# Designing a nanobody against cytochrome c

Target, cytochrome c from Pseudomonadota: MQKTTLISLLVAAVLLSACSDRVKDTHPQQLVSKRQAIFKKFTKTLEPMGLVARERQDYVKSDFMASALALQELSQQPWAYFTADGNYPPTRAKPEVWSQAGEFKQAQNNYLASVEKLVQLSGRADLPTIRASVEAVQKNCKSCHDQFRSDAPGG

Starting nanobody (numbered sequentially, not by an antibody scheme): QVQLVESGGGLAKPGGSLRLSCVATGTISDLNIMGWYRQAPGKDRELVAEINFLGDPKYADSVKGRFTISRDDAKNAVYLQMSDLKSEDTAVYYCNIDEGFVPRRSGGPYDYWGQGTRVTVSS

Here is the predicted structure of the unmutated complex.
Amino acid sequence: MQKTTLISLLVAAVLLSACSDRVKDTHPQQLVSKRQAIFKKFTKTLEPMGLVARERQDYVKSDFMASALALQELSQQPWAYFTADGNYPPTRAKPEVWSQAGEFKQAQNNYLASVEKLVQLSGRADLPTIRASVEAVQKNCKSCHDQFRSDAPGG
Amino acid sequence: QVQLVESGGGLAKPGGSLRLSCVATGTISDLNIMGWYRQAPGKDRELVAEINFLGDPKYADSVKGRFTISRDDAKNAVYLQMSDLKSEDTAVYYCNIDEGFVPRRSGGPYDYWGQGTRVTVSS
């Protein structure tokens, strides 16, 4: 029973890995997979704040503040996974992350500052102010991605 | 003035494929969400897929695994690759671009809609 359950879990994991013709992360520390998973959480956390800014979801100050704090916590996490040996398939990071490390650090700092500002405004600012703050965060996301992230896997 | 032009609709058999294209004319904000909605006869318009300005997609449950959305910012274009088509996919498909992060202007919406392209799936 215990062995059968373990075998079933391993088969399920293999099937999930095979769902997307994507290159697997075979690095011993899985640097690419770890940072990609964290950036996916950024998007999931930012999306409801974007809906509030778009007036597609009600602005509830306490809920918005909780989302902003969650984003701030997540925003500290991916940078440790950009070590010198972190440029390997299936990365979508451009070589400029390493060859222009100063610019990458500056983009990181600009993003983090915009998240800090968002948190400072959360729970107390009105909707127009929150909208501008969300836009600033999103502009920093796009600016970094345009410079340092390739388009699609395999591209 | 922004206009969205859809193309790529038509008749398909069950299990077939179609590729929808939508191109925006004019100037739009790069902080947008591009999407495809559909409306079957007698039903409300529903989201099919959207893709944010970072290239991250979101799909309705009914199309996950069968449809793929993508965007080309240089062309102001969004695409929907539809595979494994089913009769329930029959609808008019509308392109949408949402610039909701721009302050509302007097008198105008801050999202844009195409005129629609018909998709019919029948044996």
């Amino acid at each position: 029973m215990q062995k059968t359950t373990l075998i079933s879990l391993l088969v399920a994991a293999v099937l999930l890995s095979a769902c997307s013709d994507r290159v697997k992360d075979t690095h011993p520390q899985q640097l690419v997979s770890k940072r990609q998973a964290i950036f996916k959480k950024f998007t999931k956390t930012l999306e409801p704040m974007g809906l509030v800014a778009r007036e597609r979801q009600d602005y509830v100050k306490s809920d918005f503040m909780a989302s902003a704090l969650a984003l701030q916590e997540l925003s500290q996490q991916p940078w440790a996974y950009f070590t010198a040996d972190g440029n390997y398939p299936p990365t979508r990071a451009k070589p400029e992350v390493w060859s222009q490390a100063g610019e990458f650090k500056q983009a990181q700092n600009n993003y983090l500052a915009s998240v800090e500002k968002l948190v400072q405004l959360s729970g107390r600012a009105d909707l127009p102010t929150i909208r501008a703050s969300v836009e600033a965060v999103q502009k920093n996301c796009k600016s970094c991605h345009d410079q340092f992230r390739s388009d699609a896997p395999g591209g | 003035q922004v206009q969205l032009v859809e193309s790529g609709g038509g008749l398909a058999k069950p299990g077939g494929s179609l590729r929808l294209s939508c191109v925006a004319t004019g100037t739009i904000s790069d902080l947008n969400i591009m999407g495809w909605y559909r409306q079957a006869p007698g039903k409300d318009r529903e989201l099919v897929a959207e893709i944010n300005f970072l290239g991250d997609p979101k799909y309705a449950d009914s199309v996950k695994g069968r449809f793929t959305i993508s965007r080309d910012d240089a062309k102001n274009a969004v695409y929907l690759q539809m595979s494994d088509l089913k009769s329930e996919d029959t609808a008019v498909y509308y392109c949408n671009i949402d610039e909701g992060f721009v302050p509302r202007r007097s008198g105008g919406p801050y999202d844009y809609w195409g005129q629609g392209t018909r998709v019919t799936v029948s044996s």

All structures and effects described here were computed, and none rests on a binding measurement.

## Step 1: E50H

The substitution E50H in CDR2 was expected to make the nanobody a weaker binder. Its Glu50 had no stable contact with the target, and the histidine variant could not be docked reliably, so the contacts offered no explanation. The starting sequence remained the working design.

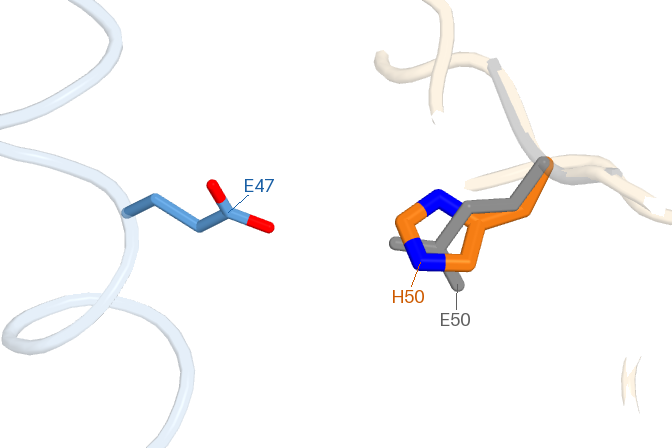
E50H overlaid on the earlier complex, with the old side chain in gray, the new one in orange and the target's Glu47 in blue. Only one of the repeated predictions is pictured each time, with dashes for its possible hydrogen bonds; only those that persist from model to model count as bonds in the text.

## Step 2: L54F

With L54F, also in CDR2, a much weaker binder was expected. Leu54 had rested against the target's Cys141, Lys142 and His145, while its backbone hydrogen-bonded to Arg149. The variant had no dependable binding geometry. Phenylalanine is also hydrophobic, so its larger, rigid ring was the likelier problem.

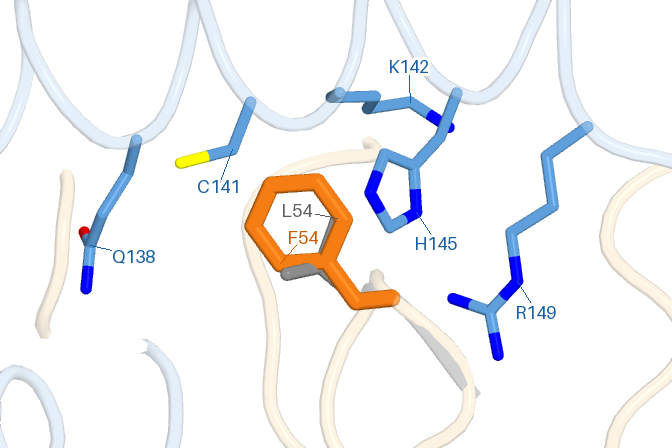
L54F overlaid on the earlier complex, near the target's Cys141, Lys142, His145 and Arg149.

## Step 3: F53R

F53R, in the same loop, was expected to give a far weaker binder. Phe53 had lain against the target's Gln138 and Lys142, whose methylene groups offer nonpolar surface despite their polar tips. Arginine left the complex ill defined, plausibly because it removed the ring and brought positive charge near the lysine.

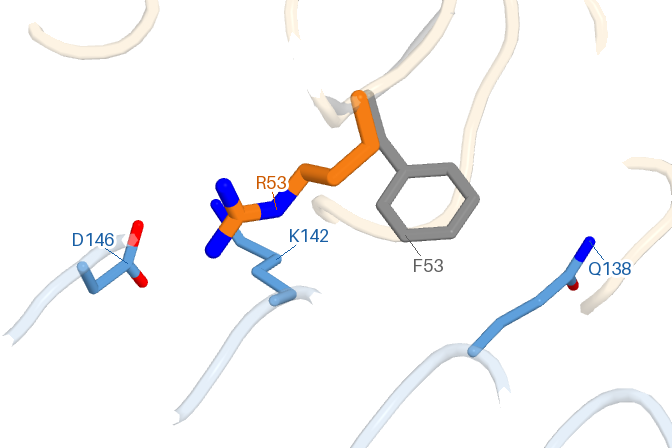
F53R overlaid on the earlier complex, near the target's Gln138, Lys142 and Asp146.

## Step 4: F53Q

A much weaker binder was expected from F53Q. No convincing arrangement replaced the one in which Phe53 met the target's Gln138 and Lys142. Glutamine is neutral, which suggested that losing the hydrophobic ring was costly even without added charge.

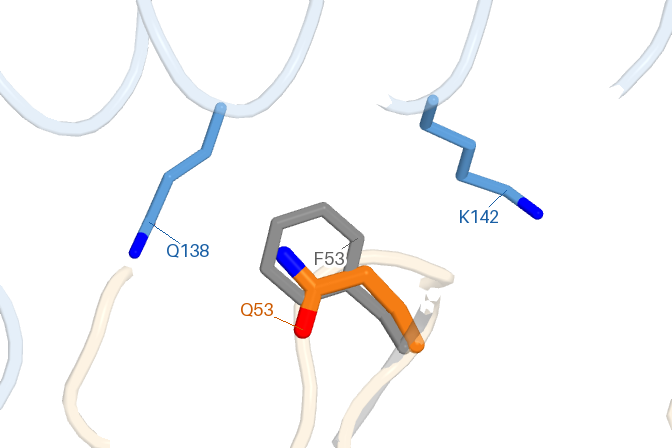
F53Q overlaid on the earlier complex, beside the target's Gln138 and Lys142.

## Step 5: L31W

The CDR1 variant L31W was expected to be a weaker binder. Leu31 had nestled against a helical patch of the target formed by Glu135, Gln138, Lys139 and Lys142. With tryptophan, the nanobody's placement became uncertain, perhaps because the indole was too large for that surface.

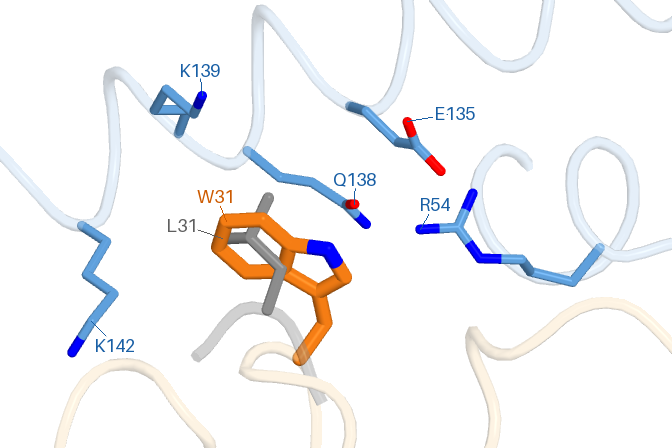
L31W with the target's Arg54, Glu135, Gln138, Lys139 and Lys142.

## Step 6: F53Y

F53Y was expected to yield a weaker binder, though the loss was smaller than with arginine or glutamine. Tyrosine kept the ring that had touched the target's Gln138 and Lys142, which may have limited the damage. The variant still lacked a reliable docked structure, suggesting that the added hydroxyl was poorly accommodated.

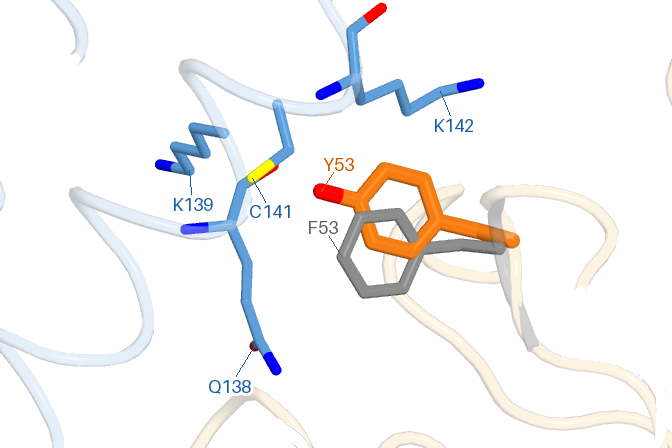
F53Y overlaid on the earlier complex, near the target's Gln138, Lys139, Cys141 and Lys142.

## Step 7: F53P

Introducing F53P was expected to produce a far weaker binder. No clear binding mode emerged. Proline's small ring probably could not cover the target's Gln138 and Lys142 as Phe53 had, and its restricted backbone may also have distorted CDR2.

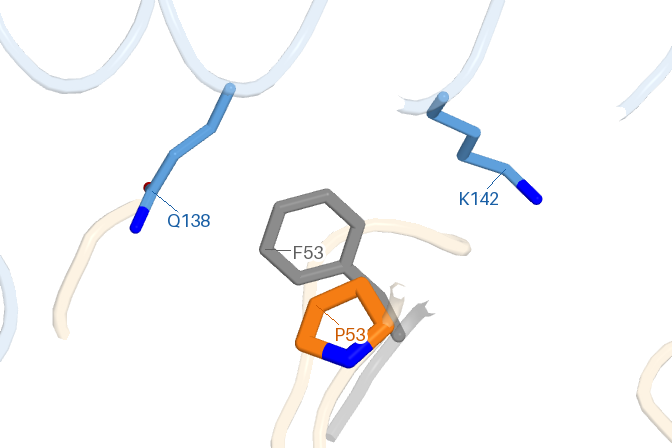
F53P overlaid on the earlier complex, beside the target's Gln138 and Lys142.

## Step 8: L31V

L31V was expected to make a weaker binder. The variant could not be positioned with confidence, but valine, one carbon shorter than leucine, may have fallen short of the target's Glu135, Gln138, Lys139 and Lys142. Together with the tryptophan result, this pointed to a preference for leucine's size and shape.

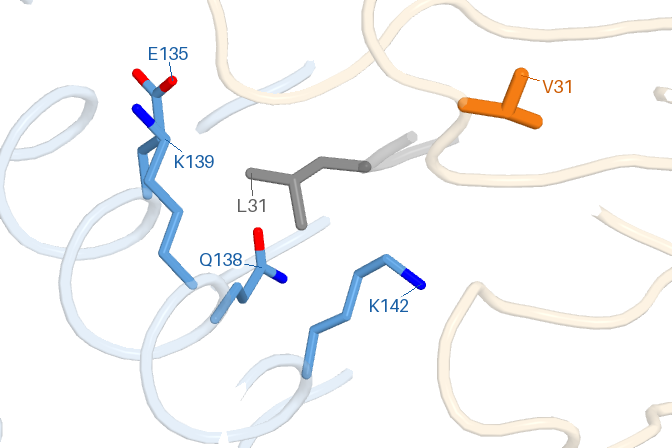
L31V overlaid on the earlier complex, near the target's Glu135, Gln138, Lys139 and Lys142.

## Step 9: L54Y

For L54Y, the expectation was a weaker binder. The leucine's fit against the target's Cys141, Lys142 and His145 gave way to an uncertain complex, again suggesting that an aromatic ring suited this spot poorly. The contacts did not reveal why tyrosine cost less than phenylalanine.

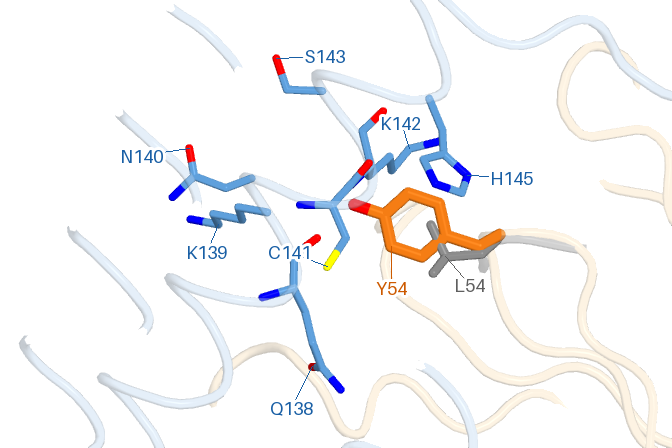
L54Y overlaid on the earlier complex, near the target's Gln138 to Ser143 and His145.

## Step 10: D30G

A weaker binder was expected when D30G was made in CDR1. Asp30 had leaned on the target's Lys142, and the glycine variant had no well-defined orientation. Glycine removed both that side chain and a negative charge near the lysine, and may also have loosened the loop.

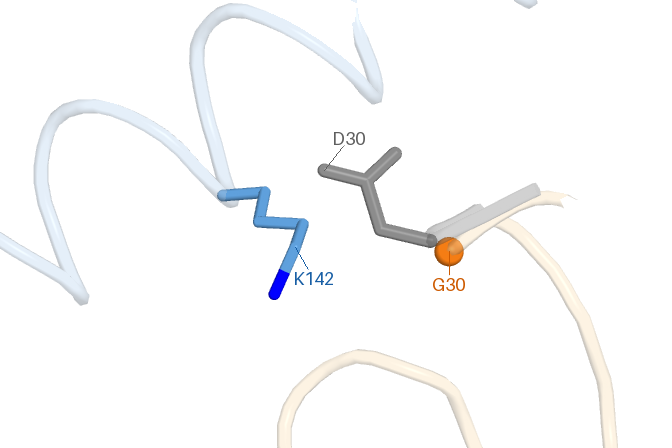
D30G with the target's Lys142.

## Step 11: I33Y

The CDR1 substitution I33Y was expected to give a weaker binder. Ile33 had only grazed the target's Arg54. Tyrosine produced no trustworthy complex, so the slight contact probably did not signal room for a large ring. The working design was still the starting sequence.

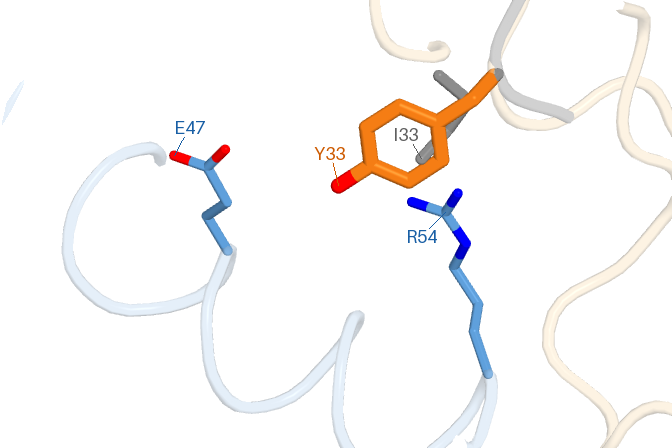
I33Y overlaid on the earlier complex, near the target's Glu47 and Arg54.

## Step 12: I33P

With I33P, the nanobody was expected to be a stronger binder. Pro33 sat against the target's Arg54, which isoleucine had merely brushed. The nanobody's Phe53 also gained contact with the target's Cys141 and a backbone hydrogen bond to Lys142, although Phe101 in CDR3 lost touch with Arg54. The compact, rigid proline may have let the neighboring loops settle more closely. I33P entered the working design.

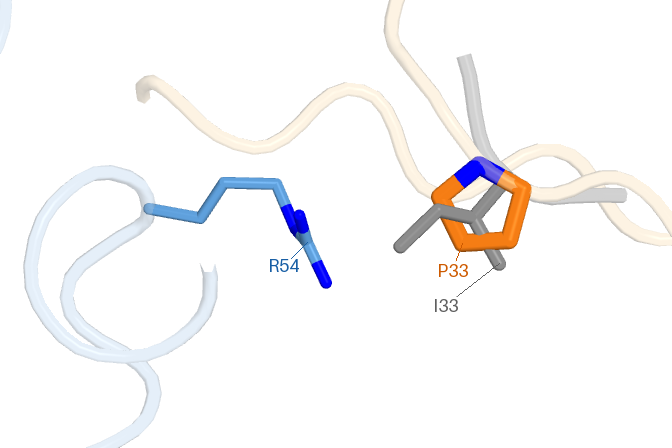
I33P with the target's Arg54.

## Step 13: E99G

E99G, in CDR3, was expected to make a stronger binder than the working design. Neither glutamate nor glycine held a persistent contact with the target, so direct interactions did not explain the gain. Glycine may have allowed a more favorable loop conformation. The substitution was kept alongside I33P.

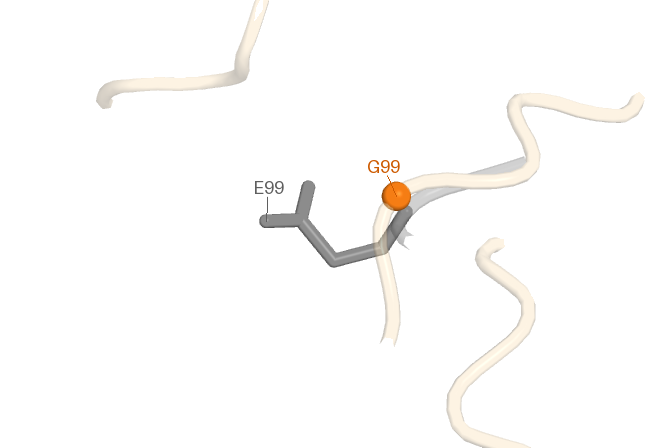
E99G, with no target residue close enough to be drawn.

## Step 14: L31N

A far weaker binder was expected from L31N. In the working design, Leu31 lay across the target's Glu135, Gln138 and Lys139. Asparagine touched only Gln138, to which it hydrogen-bonded, while the nanobody's Phe101 picked up contact with the target's Glu135. The hydrogen bond apparently could not replace leucine's broader nonpolar contact, perhaps because an amide must give up bonds to water on binding. Leucine was retained.

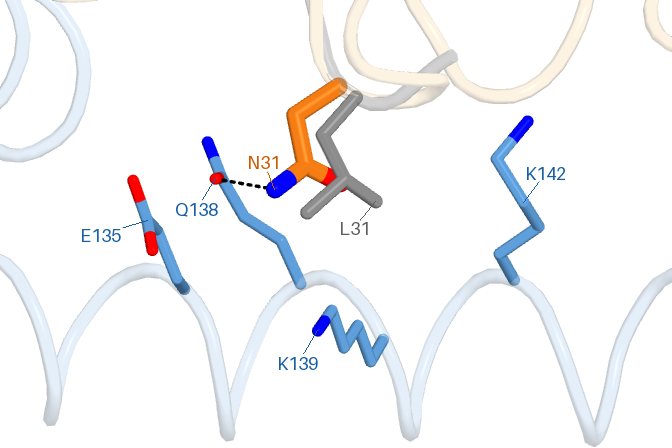
L31N with the target's Glu135, Gln138, Lys139 and Lys142.

## Step 15: D111E

The CDR3 variant D111E was expected to be a stronger binder. Asp111 had formed a salt bridge with the target's Arg56, whereas the longer glutamate made no lasting target contact. Elsewhere, the nanobody's Phe101 gained the target's Ala53 and Arg54, and its Leu31 exchanged the target's Glu135 for Lys142. The benefit was therefore probably indirect, with better seating of these hydrophobic side chains outweighing the lost ion pair. D111E joined I33P and E99G in the working design.

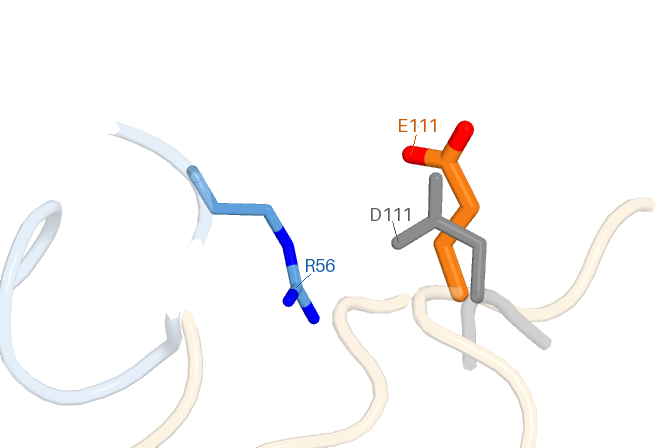
D111E with the target's Arg56.

## Step 16: P33I

The reversion P33I was expected to give a weaker binder. Both proline and isoleucine now contacted the target's Arg54, but with isoleucine the nanobody's Phe53 lost the target's Leu46 and Cys141. The backbone hydrogen bond from the nanobody's Leu31 also shifted from the target's Gln138 to Arg54. This supported the inference that proline helped mainly by positioning other residues, and Pro33 stayed.

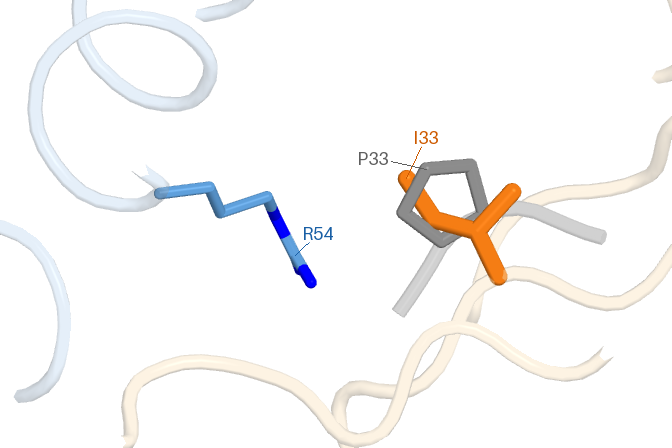
P33I with the target's Arg54.

## Step 17: F53H

F53H was expected to be a much weaker binder. Phe53 now contacted the target's Leu46, Gln138, Cys141 and Lys142, with a backbone hydrogen bond to the lysine. Histidine left the docking unresolved. Its ring is aromatic but smaller and more polar, so aromaticity alone seemed insufficient, and phenylalanine was kept.

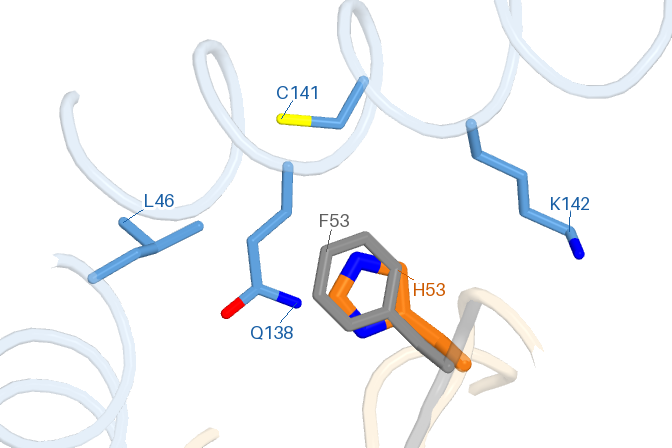
F53H overlaid on the earlier complex, near the target's Leu46, Gln138, Cys141 and Lys142.

## Step 18: D56Q

With D56Q in CDR2, the nanobody was expected to bind about as well as before. Asp56 had formed a salt bridge with the target's Arg149, whereas neutral glutamine only skimmed Thr43 and Arg149. The nanobody's Leu31 and Pro109 gained contacts with the target's Glu135 and Glu55, respectively. Its Arg104, however, lost a backbone hydrogen bond to the target's Glu55 and approached the like-charged Arg131. These changes may have balanced, or the salt bridge may have contributed little. The substitution was not adopted.

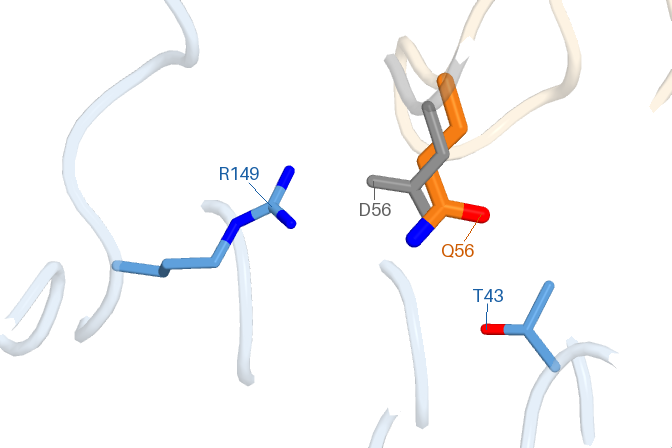
D56Q with the target's Thr43 and Arg149.

## The final design

The best design carried I33P, E99G and D111E. It was expected to be a much stronger binder than the starting nanobody, although its modelled interface was only moderately certain.

Final sequence: QVQLVESGGGLAKPGGSLRLSCVATGTISDLNPMGWYRQAPGKDRELVAEINFLGDPKYADSVKGRFTISRDDAKNAVYLQMSDLKSEDTAVYYCNIDGGFVPRRSGGPYEYWGQGTRVTVSS

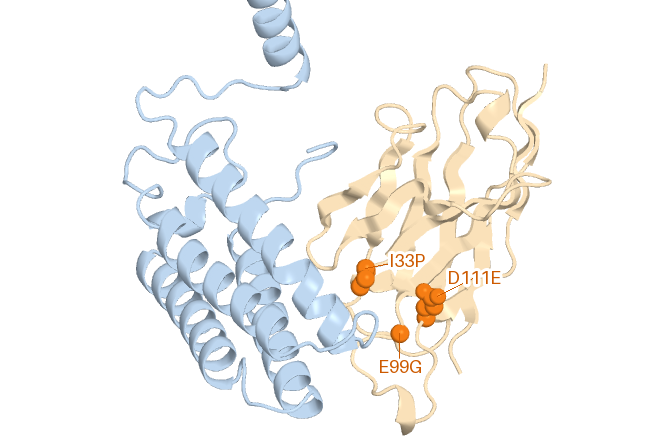
The final complex, with the target in pale blue, the nanobody in pale orange and the side chains that differ from the start as orange spheres.

## What the predictions favored at this target

The predictions favored closely fitted hydrophobic side chains against the target's helical surface around Gln138, Cys141, Lys142 and His145. The nanobody's Leu31, Phe53 and Leu54 carried this contact, and every replacement was expected to weaken binding. Position 31 preferred leucine to larger, smaller or polar residues, position 53 preferred an unmodified phenyl ring, and position 54 preferred leucine to aromatics. The nanobody's Phe101, never varied, extended the interface across the target's Ala53, Arg54, Arg131, Val134 and Glu135.

Charged residues complemented this core. The nanobody's Asp30 and framework Asp73 met the target's Lys142, its Asp98 paired with the target's Arg54 and Arg56, and its Lys58 paired with the target's Glu47. Of these, only Asp30 was tested, and it was preferred to glycine. Salt bridges were not all essential, since those of the nanobody's Asp56 and Asp111 could be lost without a predicted penalty. Its Glu50 ended near the target's like-charged Glu47, yet had been preferred to histidine in the starting design.

The predicted gains came from proline at nanobody position 33, glycine at 99 and glutamate at 111, probably through loop shape and seating. The predictions thus favored adjusting residues around the hydrophobic core, while avoiding a bulky ring at position 33 and changes to the size or polarity of Leu31, Phe53 and Leu54.